The binder covers a mostly helical face of a gammaproteobacterial RelE/ParE family toxin, from a type II toxin-antitoxin system. Two helices offer a band of nonpolar side chains bordered by polar and acidic ones, with a short stretch of strand at one end. The binder is a nanobody, and residues are numbered sequentially along each chain, not by an antibody scheme.

Target sequence: MNKRRIVFSPRASERLAQIATFLSEQGLSNAFIINYLQQFERWLNQVLIEFPDSGIPMPEFGAEIRKVCYKKYSFVYRVTASQIEILTVYRENLP

Starting nanobody: QVQLQESGGGLVQAGGSLRLSCAVSGSIFSNLIVGWYRQAPGKQREFVASITSRGVTNYRDSVKGRFTISRDNAKNTVYLQMNSLKPEDTAVYYCNAFNIFSRLLLSLQEYWGQGTQVTVSS

A model of the two together, with the target as the first chain:
């Protein structure tokens, strides 16, 4: 059985690039930033490959669109037969 | 594949200046965060300077005020202007780049140039 793969949409990639740029401007090394971003995908794999429906449904944005949160970041995604596509990434603001 | 080519190293007297260049090919230059590292014999490689696509810079404290990193997007080149050079600046200087765009984050990697020798004599 082929498991689904996590992929990042162009919009999600733009958001992740903005995060990488911000961290670099704070003086963090490229090696640190790479590992930081890779932790997102590792976590998403750990949760969503086995439990693709575990996120909060977001029906106002479309069928099969859901959200999960990790370390103050929200990942909006959809599930297809072969992929879990991350549609966007944004930072949660807490009251 | 991202390719980085350093140039501009050499021998210079203390107090002198050199300008290093890092020419970039094989990727969209605006997607790169570019930096310089250096390594003296028997020492660990250390950060020197970095520049983002928006032109924001960071420097190792010991080079602030003496070194300036800049980028020329038309030439796909990053420069390190090194002024007031000291013998302790003697090292191989490496250009380093990170492409901030990926559809697969687990494939992210740094790219390194071959290095250019800078020798500062007293």
């Amino acid at each position: 059985m082929n498991k689904r793969r996590i992929v990042f949409s162009p919009r999600a990639s733009e958001r992740l690039a903005q995060i990488a740029t911000f961290l670099s401007e704070q003086g963090l090394s490229n090696a640190f930033i790479i590992n930081y971003l890779q932790q997102f995908e590792r976590w998403l794999n750990q949760v969503l490959i086995e439990f693709p429906d575990s996120g909060i449904p977001m029906p106002e944005f479309g069928a099969e669109i859901r959200k999960v949160c990790y370390k103050k970041y929200s990942f909006v995604y959809r599930v297809t037969a072969s992929q879990i596509e991350i549609l966007t990434v944004y930072r949660e603001n807490l009251p | 594949q991202v390719q980085l080519q350093e140039s501009g190293g050499g021998l210079v007297q203390a107090g002198g200046s050199l300008r290093l260049s890092c020419a970039v090919s094989g990727s969209i230059f605006s997607n790169l965060i570019v930096g310089w590292y250096r390594q003296a014999p028997g020492k660990q490689r250390e950060f020197v300077a970095s520049i983002t696509s928006r032109g924001v810079t960071n420097y190792r404290d010991s080079v602030k005020g003496r070194f300036t990193i800049s980028r020329d997007n038309a030439k796909n080149t990053v420069y390190l202007q090194m002024n007031s050079l000291k013998p302790e600046d003697t090292a191989v200087y490496y250009c380093n780049a990170f492409n901030i765009f990926s559809r697969l984050l687990l494939s992210l990697q740094e790219y390194w140039g071959q290095g250019t020798q800078v020798t500062v004599s007293s």

At the outset, the binder's CDR2 gathers around target S24 and E25. Its CDR3 lies across target A17, A20, I34 and L37 and reaches F8, Q38 and E41. All structures and binding effects here are model predictions, and none is an experimental finding.

## Step 1: Position 52

T52->S on the binder: predicted binding is about level with the running best, the starting design. In CDR2, T52 hydrogen bonds to target E25 and packs against both E25 and T21. Serine keeps the hydroxyl and the E25 contacts but, lacking the methyl group, gives up T21. That loss appears to cost little here. T52 stays.

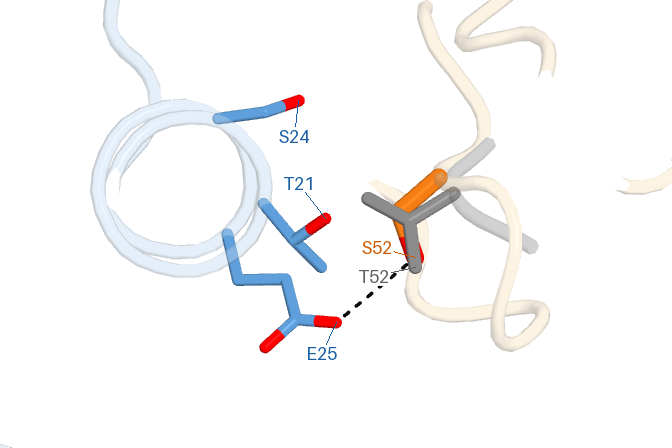
T52->S beside target T21, S24 and E25, with the old side chain gray, the new one orange and target residues blue. Throughout, dashed lines are the polar contacts of just the one model drawn; the description keeps to bonds found in a majority of the models.

## Step 2: Position 110

If E110->Y is introduced, the predicted verdict for binding is impairment. Binder E110, late in CDR3, rests against target A31 and I34. The tyrosine variant cannot be placed reliably, so its contacts are unknown. A rigid ring may be too bulky for this spot, and E110 is kept.

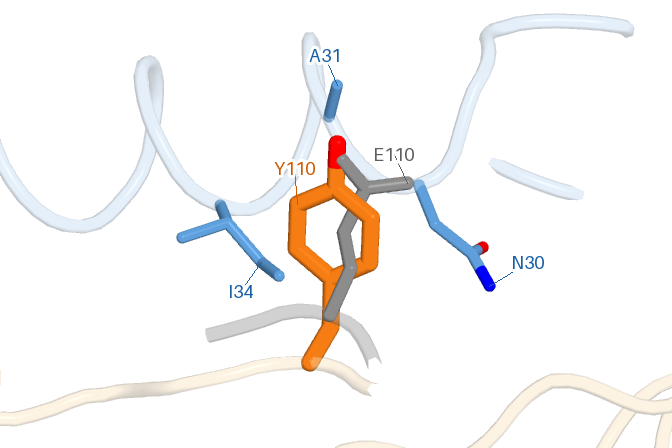
E110->Y with target N30, A31 and I34.

## Step 3: Position 108

Should L108->V be adopted, the target is expected to be held more weakly. Binder L108 packs on target I34 and L37 while its backbone hydrogen bonds to Q38. The shorter valine only grazes I34 and Q38, and over in CDR2, T52 and R54 lose their polar bonds to target E25. Leucine's reach probably helps seat the whole binder, and it is retained.

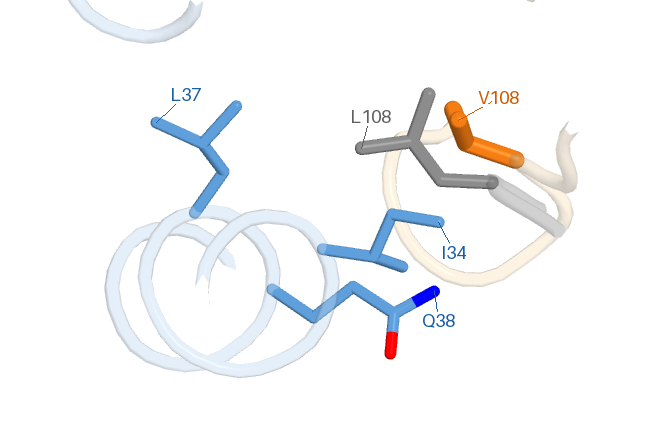
L108->V with target I34, L37 and Q38.

## Step 4: Positions 33 and 102

For the variant with I33->W and S102->Y, the predicted affinity declines. The binder's I33, in CDR1, packs on target S24, and the backbone of its S102 hydrogen bonds to target S13. With large aromatics at both positions, no trustworthy pose emerges. Either could cause crowding, and neither is carried forward.

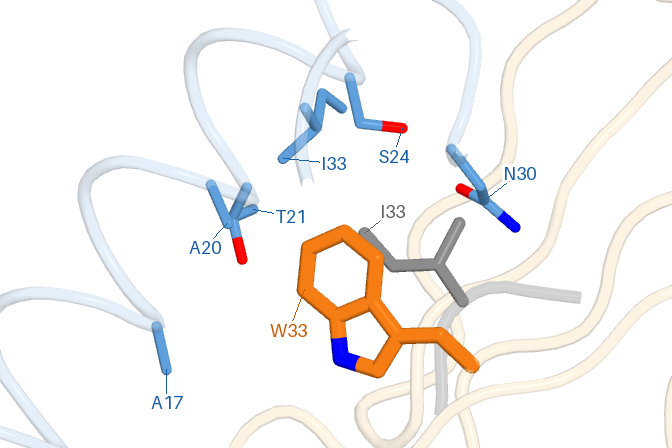
I33->W with target A17, A20, T21, S24, N30 and I33.

## Step 5: Position 105

Modelled binding of the target deteriorates after L105->W. Binder L105 nestles among target F8, L16, L37 and E41, and its backbone hydrogen bonds to Q38 and E41. The tryptophan variant has no dependable placement. Although the site is largely nonpolar, it may lack room for an indole ring. L105 remains.

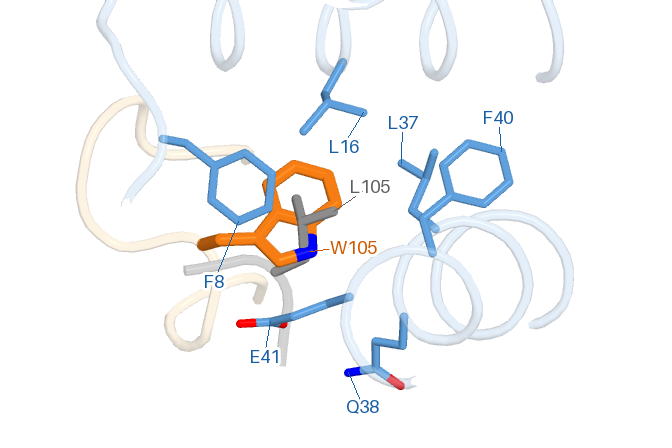
L105->W with target F8, L16, L37, Q38, F40 and E41.

## Step 6: Position 106

L106->R is expected to strengthen the complex with the target. Binder L106 packs on target Q38, E41 and R42, a polar setting for a leucine. Arginine preserves the backbone hydrogen bonds to Q38 and E41, still packs on E41, and adds a salt bridge to it.

That charge pairing plausibly outweighs the drawbacks. The arginine comes near the like-charged target R5 and no longer packs on Q38 or R42, while binder L108 loses its backbone bond to Q38 and binder E110 leaves target A31. The R106 variant becomes the running best.

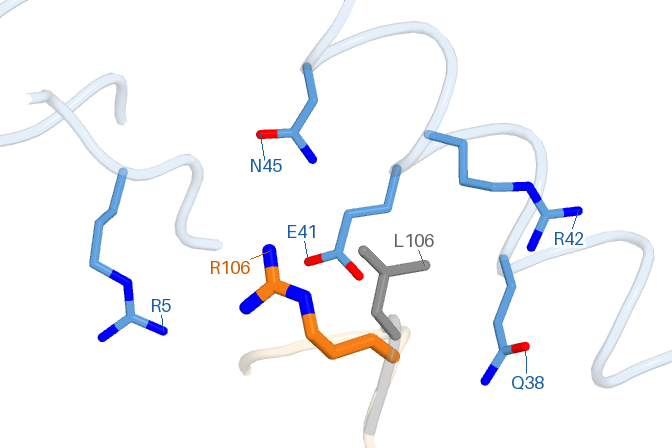
L106->R with target R5, Q38, E41, R42 and N45.

## Step 7: Positions 54 and 108

R54->Y with L108->A on the binder: predicted binding is far below the running best. Tyrosine cannot reproduce R54's salt bridge to target E25, and alanine is probably too short to replace L108 against target I34 and L37. The complex cannot be modelled with confidence, and the cost cannot be divided between the substitutions. Both are dropped.

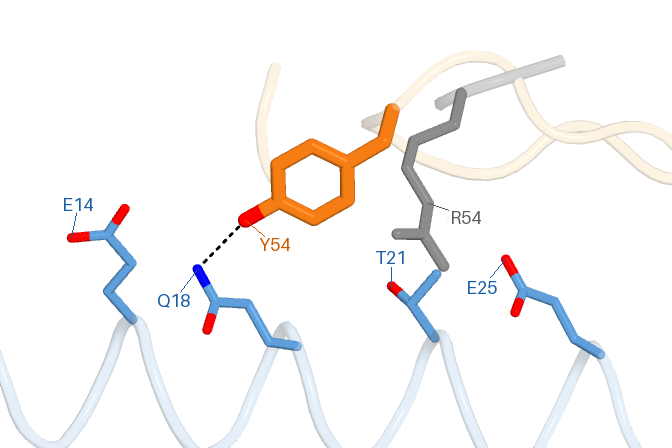
R54->Y with target E14, Q18, T21 and E25.

## Step 8: Position 108

If L108->D is introduced, the computed verdict is severe impairment. The binder's leucine covers target I34 and L37, whereas the aspartate variant finds no convincing pose. A short carboxylate would have to shed water to lie against these hydrocarbons, which cannot bond with it in return. L108 stays.

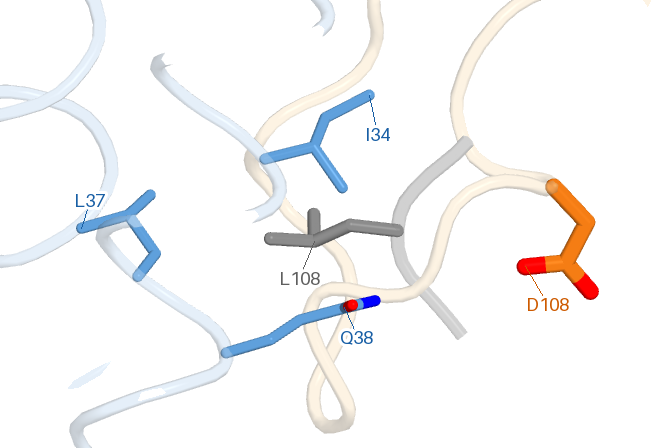
L108->D, laid onto the earlier design's pose, with target I34, L37 and Q38.

## Step 9: Positions 105 and 108

Should L105->Q and L108->V be adopted together, the target is predicted to be held much more weakly. Both binder leucines touch target L37, with L105 also reaching F8 and L16, and L108 reaching I34. Making one polar and shortening the other likely undermines a continuous nonpolar patch, though the variant's pose is too uncertain to show it. Glutamine's own share is unknown, and both leucines are kept.

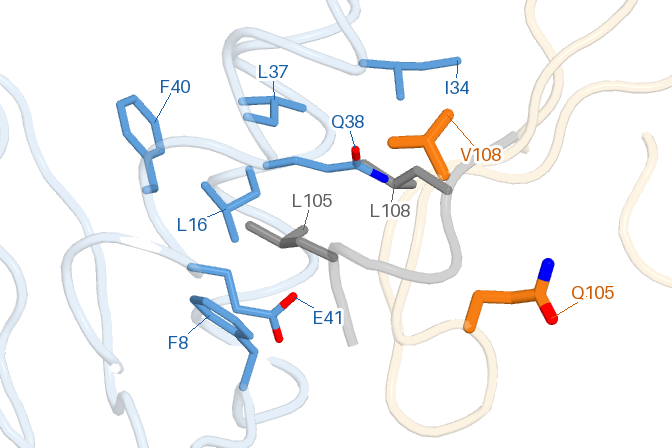
L105->Q and L108->V, laid onto the earlier design's pose, with target F8, L16, I34, L37, Q38, F40 and E41.

## Step 10: Position 98

For the F98->Y variant, the modelled affinity declines steeply. In the running best, binder F98 lies against target N30, I33 and I34. Tyrosine adds only a hydroxyl, yet the resulting complex has no reliable geometry. The ring's tip may sit where an extra polar group finds neither space nor a partner. F98 remains.

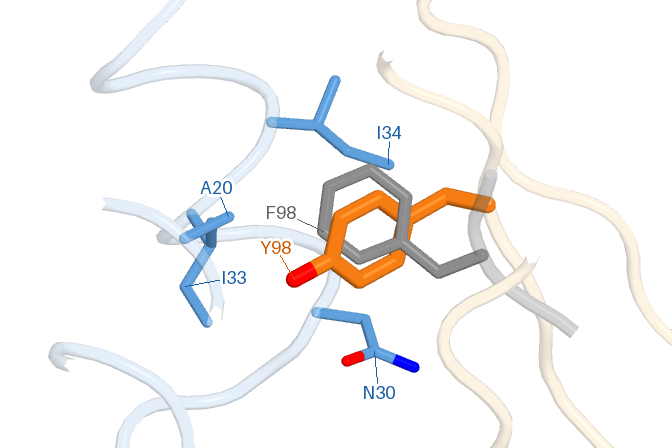
F98->Y with target A20, N30, I33 and I34.

## Step 11: Position 110

Predicted binding of the target improves after E110->D. By this stage binder E110 hydrogen bonds to target N30, and aspartate makes the same bond, so the contacts alone do not explain the gain. A shorter side chain may give up less freedom in holding its carboxylate there. D110 joins R106 in the running best.

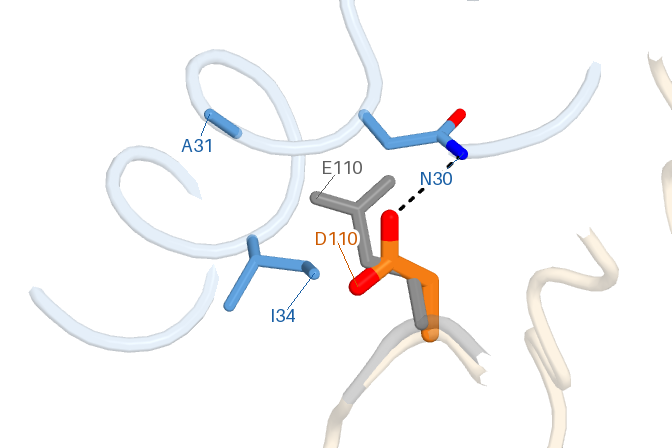
E110->D with target N30, A31 and I34.

## Step 12: Positions 96 and 105

N96->T together with L105->T is expected to weaken the complex greatly. Binder N96 hydrogen bonds to target N30, and L105 fills the site formed by target F8, L16, L37 and E41. Threonine is shorter than either and might fall short at both sites, but no credible pose is available to tell them apart. Neither substitution is kept.

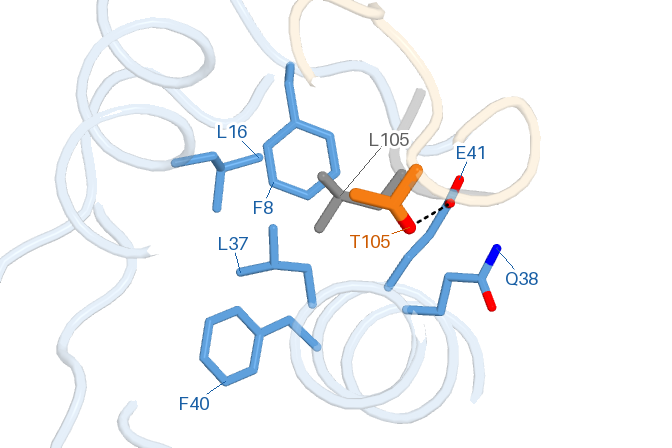
L105->T with target F8, L16, L37, Q38, F40 and E41.

## Step 13: Position 108

L108->V on the binder, now alongside R106 and D110: predicted binding is sharply down from the running best. Leucine still packs on target I34 and L37, and this time the valine variant cannot be positioned with any certainty. The larger penalty than in step 3 reinforces the inference that nonpolar character is insufficient without the right length and shape. L108 is retained.

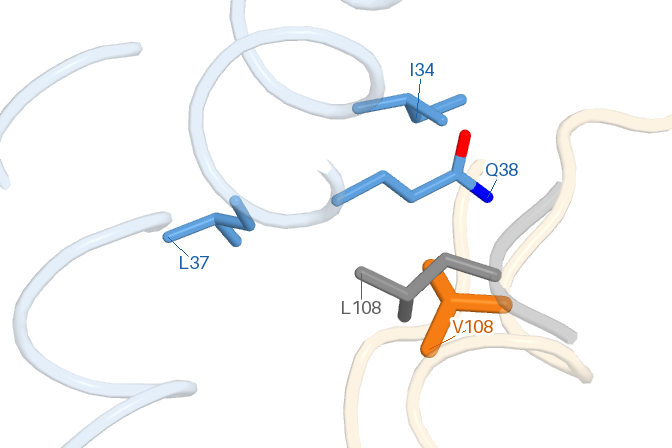
L108->V with target I34, L37 and Q38.

## Step 14: Positions 100 and 109

If I100->T and Q109->R are introduced, the predicted verdict is improvement. Binder T100 packs on target A17 and A20 as isoleucine does, and R109, like the glutamine it replaces, only brushes target I34. Nearby, binder F98 regains the contact with target A20 that it has in the starting design. A smaller residue at 100 may let the ring settle, but neither substitution is tested alone, so the credit belongs to the pair. Both enter the running best.

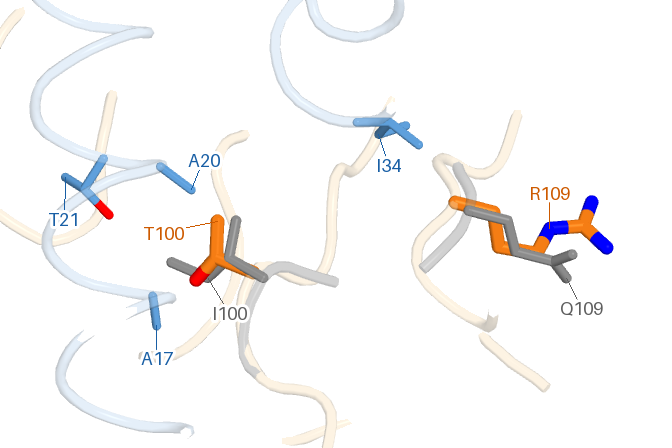
I100->T and Q109->R with target A17, A20, T21 and I34.

## Step 15: Position 102

Should S102->V be adopted, the target is expected to be held about as tightly. This binder position hydrogen bonds to target S13 through its backbone, which valine does equally well, probably explaining the tolerance. Binder F98 slips off target A20, and binder R103 loses a hydrogen bond to the backbone of target F8 and its packing on S9, with no clear net effect. S102 stays.

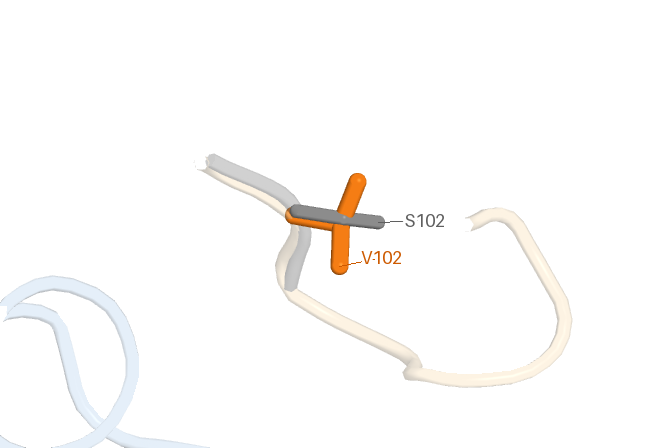
Close-up of S102->V, with no target residue near enough to be drawn.

## Step 16: Position 98

For the F98->L variant, the computed affinity declines. Leucine keeps the contacts with target N30, I33 and I34 but does not reach A20. Binder L108 recovers its backbone bond to target Q38, while D110 trades its hydrogen bond to N30 for packing on I34. Since step 15 loses the A20 contact without clear cost, the ring's broader fit or the N30 bond may matter more. F98 is kept.

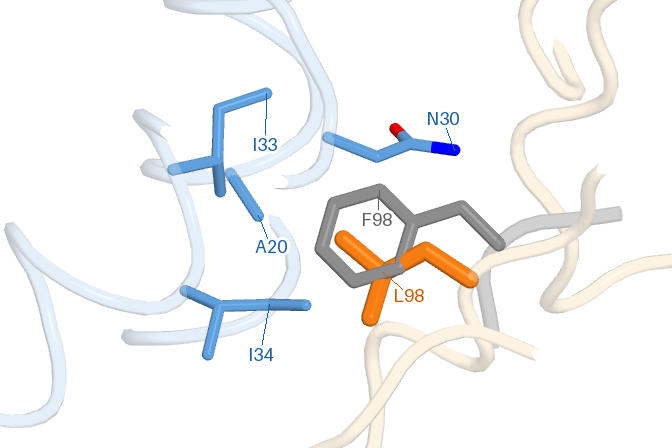
F98->L with target A20, N30, I33 and I34.

## Step 17: Position 52

Modelled binding of the target deteriorates after T52->S on the present running best. As in step 1, serine keeps the hydrogen bond and packing with target E25 and loses T21. The contacts do not reveal why the same loss now carries a cost, so a substitution that looks neutral in one background needs checking in another. T52 remains.

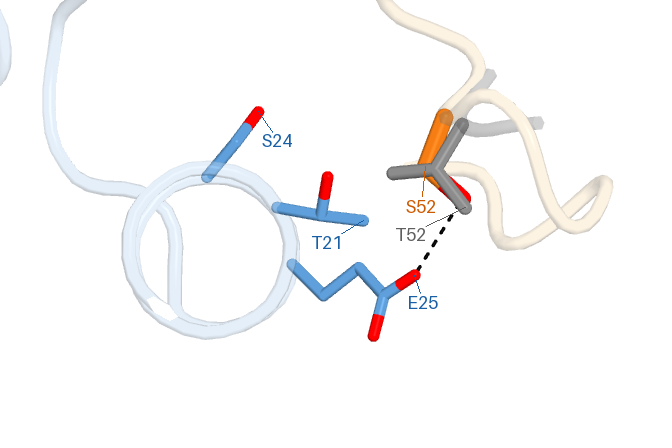
T52->S with target T21, S24 and E25.

## The resulting design

The overall best is the design from step 14, carrying I100->T, L106->R, Q109->R and E110->D. It is predicted to bind far better than the starting nanobody, and its interface is modelled with confidence.

Final nanobody: QVQLQESGGGLVQAGGSLRLSCAVSGSIFSNLIVGWYRQAPGKQREFVASITSRGVTNYRDSVKGRFTISRDNAKNTVYLQMNSLKPEDTAVYYCNAFNTFSRLLRSLRDYWGQGTQVTVSS

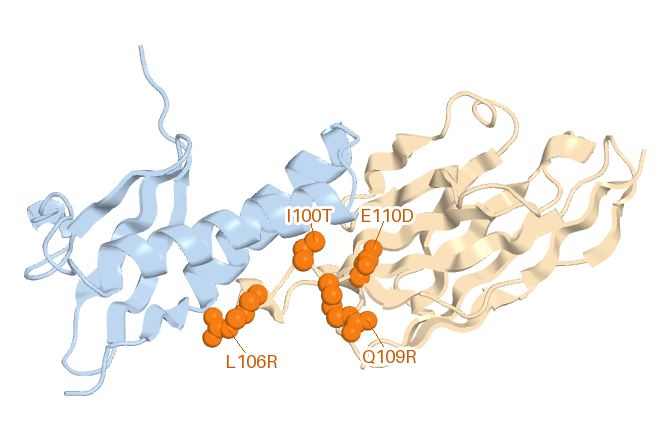
The whole final complex, with the target pale blue, the binder pale orange and the side chains that differ from the start as orange spheres.

## What this target wants

The predictions favor a closely fitted nonpolar core in CDR3: phenylalanine at binder 98 against target A20, I33 and I34, leucine at 105 against F8, L16 and L37, and leucine at 108 against I34 and L37. They argue against tyrosine or leucine at 98, tryptophan at 105, and a shorter or charged residue at 108. Polar residues at 105 also fare badly, though only in combination with other substitutions.

Around that core, the predictions favor matched polar partners: arginine at binder 106 for target E41, and aspartate at 110 for N30, where tyrosine is best avoided. Binder N96 also bonds to N30, while T52 and R54 hold target E25. Of these, only T52 is varied alone, and threonine is the safer choice there. Threonine at 100 and arginine at 109 are supported as a pair, and position 102, which binds through its backbone, accepts serine or valine.